# Shaping a minibinder interface against a DUF433 protein

## The binding surface

The starting design is a 94-residue minibinder that lays two helices and their connecting loop against a DUF433 domain-containing protein from Nostocales.

Target: MTFSDKLIKMPINWREHVVSSSDILRGKPRIQGTRIPVSLILGYLATGKTHDQILQEFPDLQQDQILACLDYARDLANFETVAS

Starting design: LVNVRSLSEAQRADVRRTLEIAFGVIIENRDDLETMKMFFKSVLGMIEKRGLIFSDPKADKYKNEAMRAYNANDAEGLYDALMKFKDAQIADLQ

A model of the two together, with the target as the first chain:
């Protein structure tokens, strides 16, 4: 199993951290267990905030949850609308 | 404590962008009391942590209206007060 030992640690899988439900945030993706939309985290990152600055504003968040928002965006950027 | 007029343009722009992101969530979720409460507290926490003072007296007025609606669990009143609070803050950051 040498290739699995050589793999860069698998990125955080957003499906383990991000959920949608129609009764919260109008179904927009959010960090599980919170009302923090993925779009808010991505917006803060886009303004140049560091992960530490975001964690200071939302002390109940963890680094992996911020990474999950980035993984969600990466996955969405790969997705082709034809499949929908 | 720092009056927002004495901030550098880069500092004011950062405060303005932070407010716009937080209030953007509130605007999109105007019928969600718990979401509005959470982001109101987030905005107040940022203001307190940075020691910001807004010169527009409407900022204090609408903050207090929002706090009353928050405590009363009045979603419609909270939304209305928060939009006025947002407008007063943004105007002072111009």
């Amino acid at each position: 199993m040498t290739f699995s030992d050589k793999l860069i640690k698998m990125p955080i899988n957003w499906r383990e951290h991000v959920v949608s439900s129609s009764d919260i945030l109008r179904g927009k993706p959010r960090i599980q267990g919170t009302r923090i939309p993925v779009s808010l985290i991505l917006g803060y990152l886009a303004t140049g905030k560091t992960h530490d600055q975001i964690l200071q504003e939302f002390p109940d968040l963890q680094q992996d949850q911020i990474l999950a928002c980035l993984d969600y965006a990466r996955d969405l950027a790969n997705f082709e609308t034809v499949a929908s | 404590l720092v009056n927002v007029r004495s901030l550098s343009e880069a500092q004011r722009a950062d405060v303005r962008r932070t407010l716009e992101i937080a209030f953007g969530v509130i605007i999109e979720n105007r019928d969600d009391l718990e979401t509005m409460k959470m982001f109101f507290k987030s905005v107040l926490g940022m203001i307190e942590k940075r020691g910001l003072i807004f010169s527009d007296p409407k900022a204090d007025k609408y903050k207090n209206e929002a706090m009353r609606a928050y405590n009363a669990n009045d979603a419609e009143g909270l939304y209305d007060a928060l939009m006025k609070f947002k407008d007063a803050q943004i105007a002072d950051l111009q």

Every structure and every effect on binding described here is computed rather than measured.

On binder helix 1, D14, R17 and T18 sit by target T47 and K49, while I21 and V25 cover a patch around target P37, L40 and Y44. In the binder's loop, D31 and D32 form salt bridges with target R26 and R35, respectively. Helix 2 brings binder M38 and F39 against target I36 and its neighbours.

Each step edits the best design so far, called the reference. Residues belong to the binder unless marked as the target's.

## The contact faces of the helices

Step 1 changes F to E at position 39, which weakens predicted affinity. F39 rests on target I36, P37 and L40, whereas the glutamate variant cannot be placed reliably on the target. A carboxylate is probably costly to bury among these nonpolar side chains. The reference keeps F39.

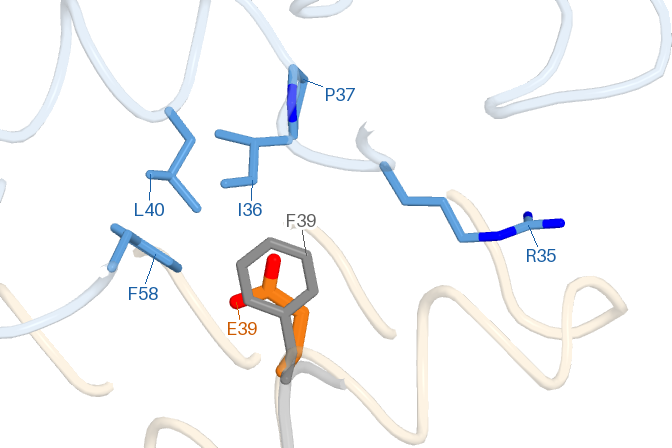
F to E at position 39, laid onto the reference pose, with the old side chain gray, the new one orange and target residues, including I36, P37 and L40, blue. These views use one predicted model apiece and draw its polar contacts as dashes; the text follows the consensus of the predictions, so the two can differ.

Step 2, M to Y at position 38, seems to favor complex formation in the model. Methionine touches target R35 and I36, while tyrosine settles on I36 alone. The contacts do not explain the gain, though a rigid ring may fit this surface better than a flexible chain. Y38 is carried forward.

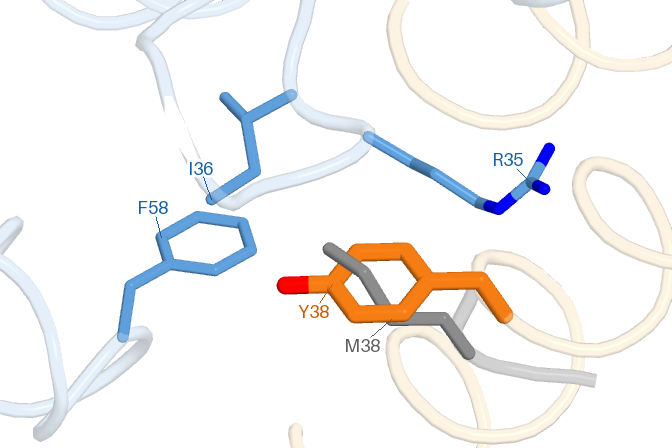
M to Y at position 38, beside target R35, I36 and F58.

Step 3 combines R to F at position 17 with A to W at position 22, and the predicted effect on binding is positive. R17 only grazes target T47, but F17 lies against target Y44, T47 and K49. A22 has no lasting contact, whereas W22 hydrogen-bonds to target Y44 and leans on target E57 and F58. Both rings extend the footprint of helix 1, so neither can take sole credit. Both are kept.

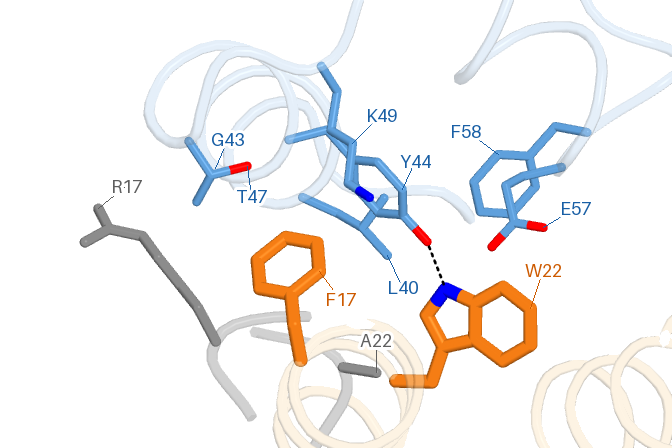
R to F at position 17 and A to W at position 22, with target Y44, T47, K49, E57 and F58.

Step 4, E to V at position 34, leaves predicted affinity about where it was. Either side chain on helix 2 rests against target R35, suggesting that this contact has little need of a negative charge. The reference retains E34.

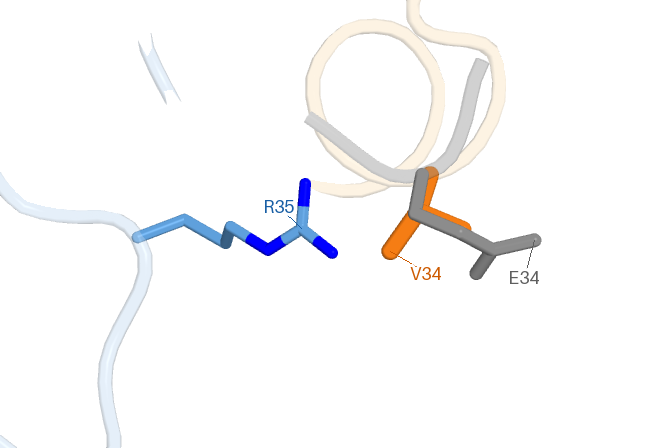
E to V at position 34, next to target R35.

## Helix 1 and the adjoining loop

Step 5, E to W at position 28, is predicted to disfavor complex formation. At the end of helix 1, glutamate brushes target R26 and K28, while tryptophan only skims R26. The edit probably gives up attraction to this basic target loop without gaining useful packing. E28 stays.

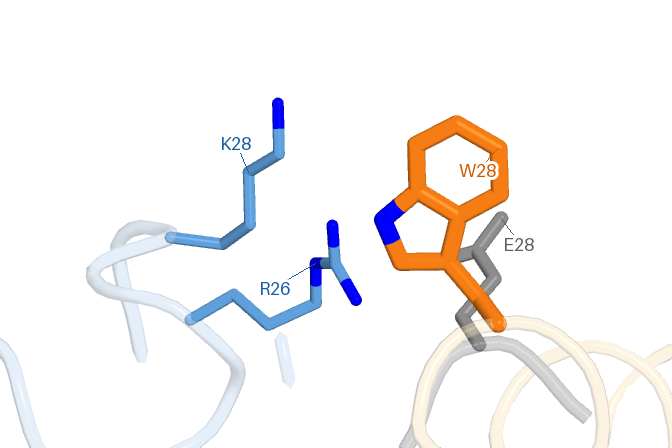
E to W at position 28, near target R26 and K28.

Step 6 pairs W to Y at position 22 with D to Y at position 32, and the computed effect on binding is strongly negative. In the reference, W22 engages target Y44, E57 and F58, and D32 forms a salt bridge with target R35. The variant has no dependable bound arrangement. Shrinking the ring, removing the charge or both could be responsible, and neither edit is kept.

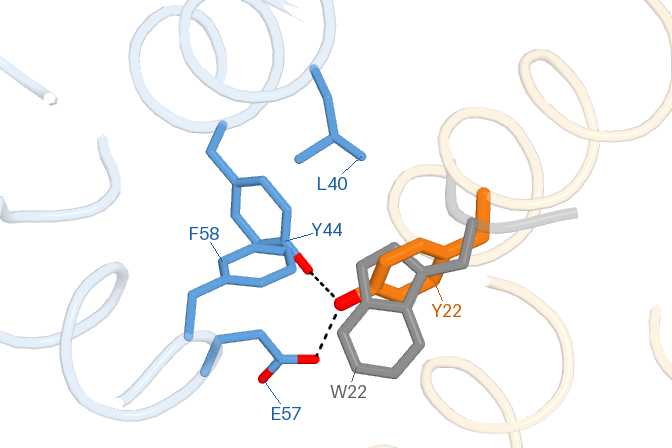
W to Y at position 22, among target L40, Y44, E57 and F58.

Step 7, T to P at position 18, lowers predicted affinity. Threonine lightly touches target Y44 and E57, and proline just reaches Y44. Elsewhere, V25 leaves target P37, and binder K49 loses its hydrogen bond to the backbone of target Q56. Proline lacks the amide hydrogen that a helix uses, so distortion of helix 1 may explain these distant losses. The edit is dropped.

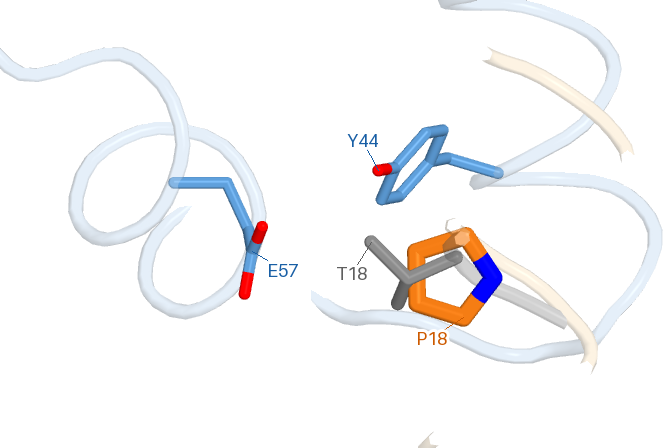
T to P at position 18, facing target Y44 and E57.

Step 8, T to H at position 18, appears to favor the modelled complex. Where threonine makes only glancing contact, histidine hydrogen-bonds to target Y44 and packs against both it and target E57. W22 loses its own contact with target E57, but the longer reach of the polar imidazole ring apparently outweighs that. H18 joins the reference.

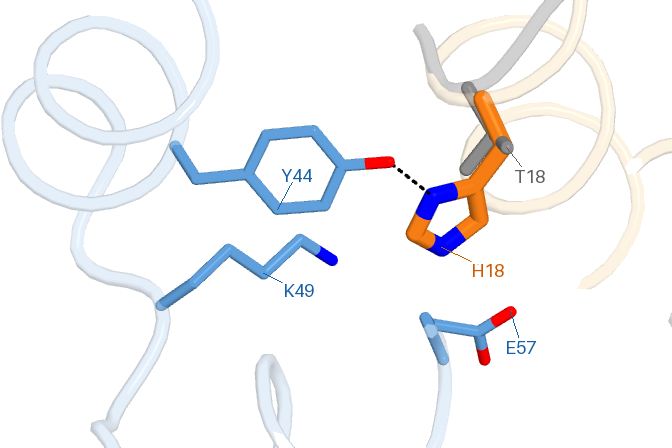
T to H at position 18, with target Y44, K49 and E57.

## Helix 2 and the target loop around I36

Step 9 changes F to D at position 39 and M to G at position 46, with a strongly negative effect on predicted binding. In the reference, F39 contacts target R35 and L40, and M46 grazes target E57. The model finds no trustworthy placement for the variant. Aspartate brings charge to a largely nonpolar site, and glycine may loosen helix 2, but their effects cannot be separated. Both are discarded.

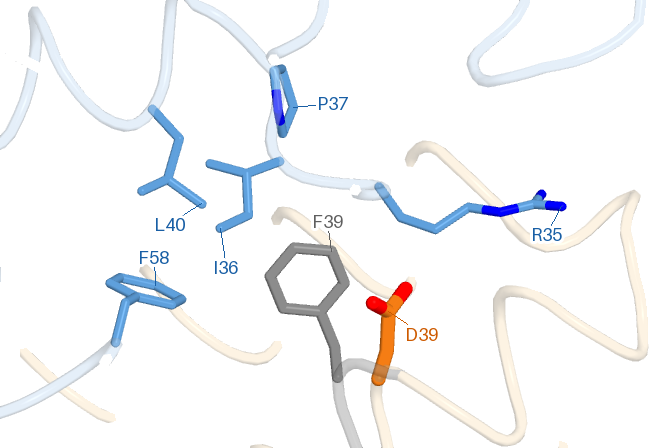
F to D at position 39, laid onto the reference pose beside target R35, I36, P37 and L40.

Step 10, D to S at position 31 with Y to I at position 38, weakens computed affinity. Serine loses the faint contact that D31 has with target R26. Y38 by now lies on target R35 and I36, while isoleucine reaches only R35. I21 gains contact with target G43, apparently too little to compensate. Either edit could carry the cost, and the reference is unchanged.

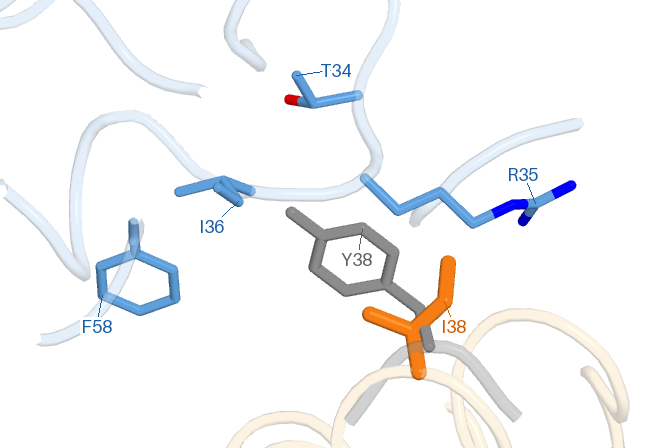
Y to I at position 38, with target T34, R35, I36 and F58.

## The nonpolar patch and its charged borders

Step 11, E to Q at position 28, seems to disfavor complex formation in the model. Both residues make a backbone hydrogen bond with target R26, so the contacts show no cause. Because glutamine is similar in size but neutral, lost attraction to the basic target loop is a plausible reason, as with tryptophan. E28 remains.

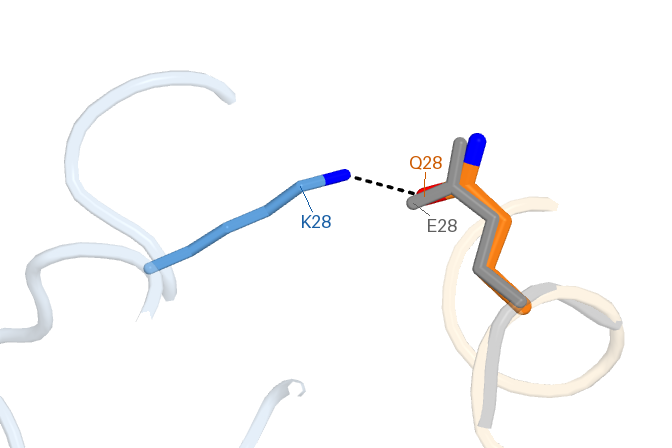
E to Q at position 28, near target K28.

Step 12 changes I to Q at position 21, and the effect on modelled binding is positive. Isoleucine touches target L40 and Y44, and glutamine only Y44. However, V25 now packs against target L40, and Y38 gains a hydrogen bond to target D60. Replacing a branched side chain with a more flexible one may let the surrounding interface settle. Q21 is adopted.

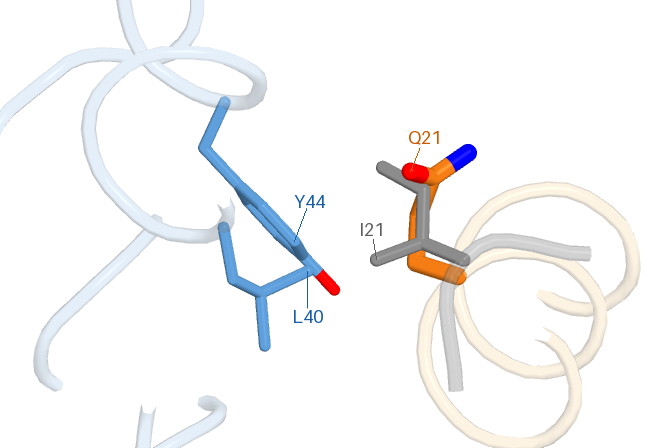
I to Q at position 21, beside target L40 and Y44.

Step 13, F to I at position 39 with R to K at position 50, sharply reduces predicted affinity. Lysine preserves the salt bridge from position 50 to target E57. Isoleucine, however, scarcely reaches target R35, where F39 spans target R35, I36 and L40. This suggests that position 39 needs size and shape as well as hydrophobicity, although the paired edits leave that unproven. Neither is retained.

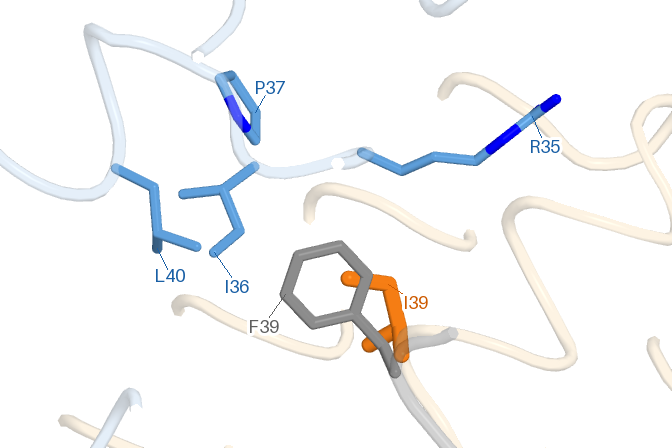
F to I at position 39, with target R35, I36, P37 and L40.

Step 14, F to I at position 17, is predicted to disfavor the complex strongly. Isoleucine still meets target Y44 and K49 but misses target T47. Contacts also shift elsewhere: Q21 and W22 pick up target L40, and T35 picks up target L25, while Y38 loses target D60 and F39 loses target I36. The phenyl ring may therefore help set the position of the whole binder. F17 stays.

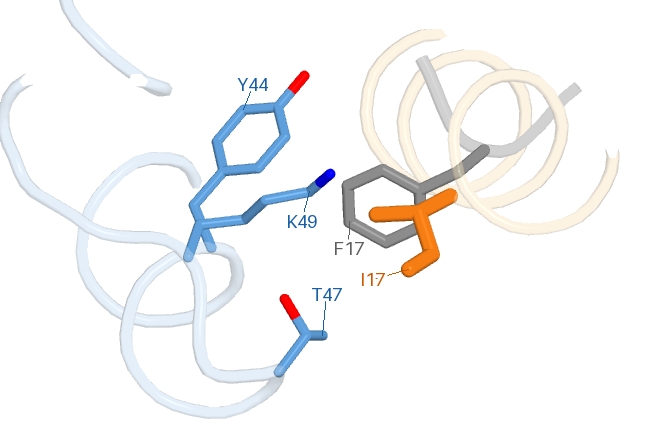
F to I at position 17, against target Y44, T47 and K49.

Step 15 combines Q to L at position 21 with E to I at position 28, and the computed effect is strongly negative. Leucine adds target L40 to the contact with target Y44. Isoleucine keeps the backbone hydrogen bond with target R26 but forfeits the salt bridge that E28 now makes with target K28.

W22 and F39 gain some packing, yet V25 leaves target L40, and the hydrogen bonds from H18 to target Y44 and from Y38 to target D60 disappear. The added nonpolar contact seems a poor exchange for these polar links. Both edits are dropped.

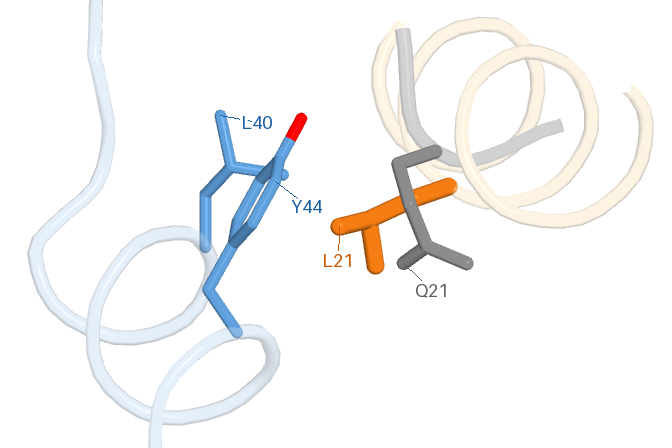
Q to L at position 21, next to target L40 and Y44.

## Along the face of helix 2

Step 16, S to M at position 42 with K to R at position 49, improves predicted affinity. Serine has no stable partner, while the longer, nonpolar methionine reaches target F58. At binder position 49, a hydrogen bond to the backbone of target Q56 gives way to a salt bridge with target E57. Either new contact could contribute, and both edits enter the reference.

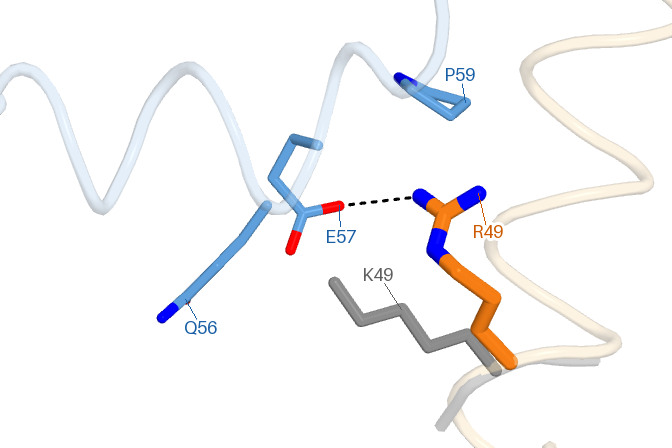
K to R at binder position 49, near target Q56, E57 and P59.

Step 17, T to Y at position 35 with F to Q at position 39, appears to disfavor the modelled complex greatly. Tyrosine trades threonine's hydrogen bond to target R35 for packing against target L25 and R35, while glutamine holds none of the contacts of F39. D32 gains a hydrogen bond to the backbone of target L25, but Y38 loses contact with target T34. Losses at both edited sites may matter, and the reference stands.

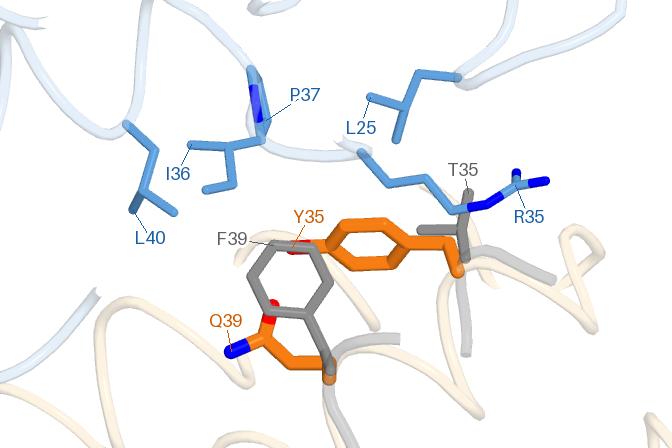
T to Y at position 35 and F to Q at position 39, with target L25, R35, I36 and L40.

Step 18 changes F to S at position 39, and the effect on predicted binding is negative. Serine falls short of target R35, I36 and L40, probably leaving the ring's space poorly filled. Q21 and W22 gain contact with target L40, and W22 with target I36 too. In exchange, W22 loses its hold on target Y44 and E57, and V25 leaves target L40. F39 is retained.

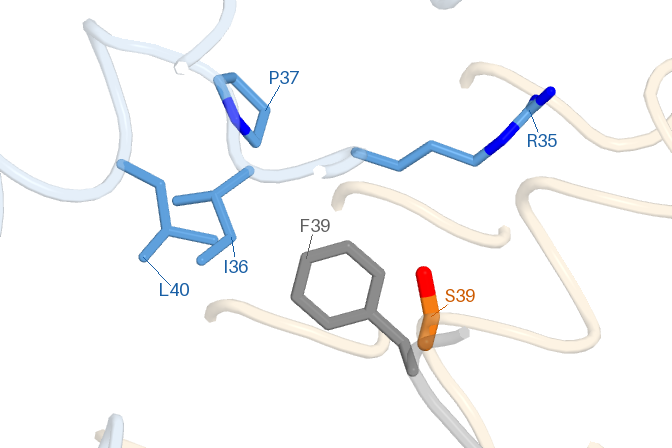
F to S at position 39, facing target R35, I36, P37 and L40.

## The whole interface

The best design is the reference set at step 16, which is predicted to bind far better than the start and has a confidently modelled interface. It carries the new residues F17, H18, Q21, W22, Y38, M42 and R49.

Final design: LVNVRSLSEAQRADVRFHLEQWFGVIIENRDDLETMKYFFKMVLGMIERRGLIFSDPKADKYKNEAMRAYNANDAEGLYDALMKFKDAQIADLQ

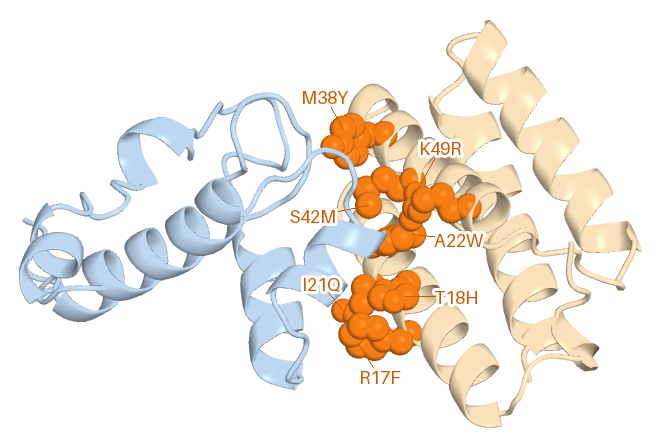
The final complex, with the target pale blue, the binder pale orange and side chains that differ from the start as orange spheres.

On helix 1, the predictions favor surrounding target Y44 with rings and hydrogen-bonding groups: phenylalanine at position 17, histidine at 18 and tryptophan at 22, though the support for tryptophan comes only from paired edits. Glutamine is preferred to isoleucine at 21, with V25 covering target P37 and L40.

On helix 2, they favor phenylalanine at 39 against target R35, I36 and L40, and tyrosine at 38, which both packs and hydrogen-bonds to target D60. Methionine at 42 and arginine at 49 are favored as a pair, beside target F58 and E57.

Around the edges, the modelled charges are complementary. Acidic residues at 14, 28, 31 and 32 face the target's lysines and arginines, and arginines at 49 and 50 face target E57. Position 34 tolerates either glutamate or valine. The predictions argue against proline at 18, removing the charge at 28, and replacing the rings at 17 or 39 with smaller side chains, even hydrophobic ones.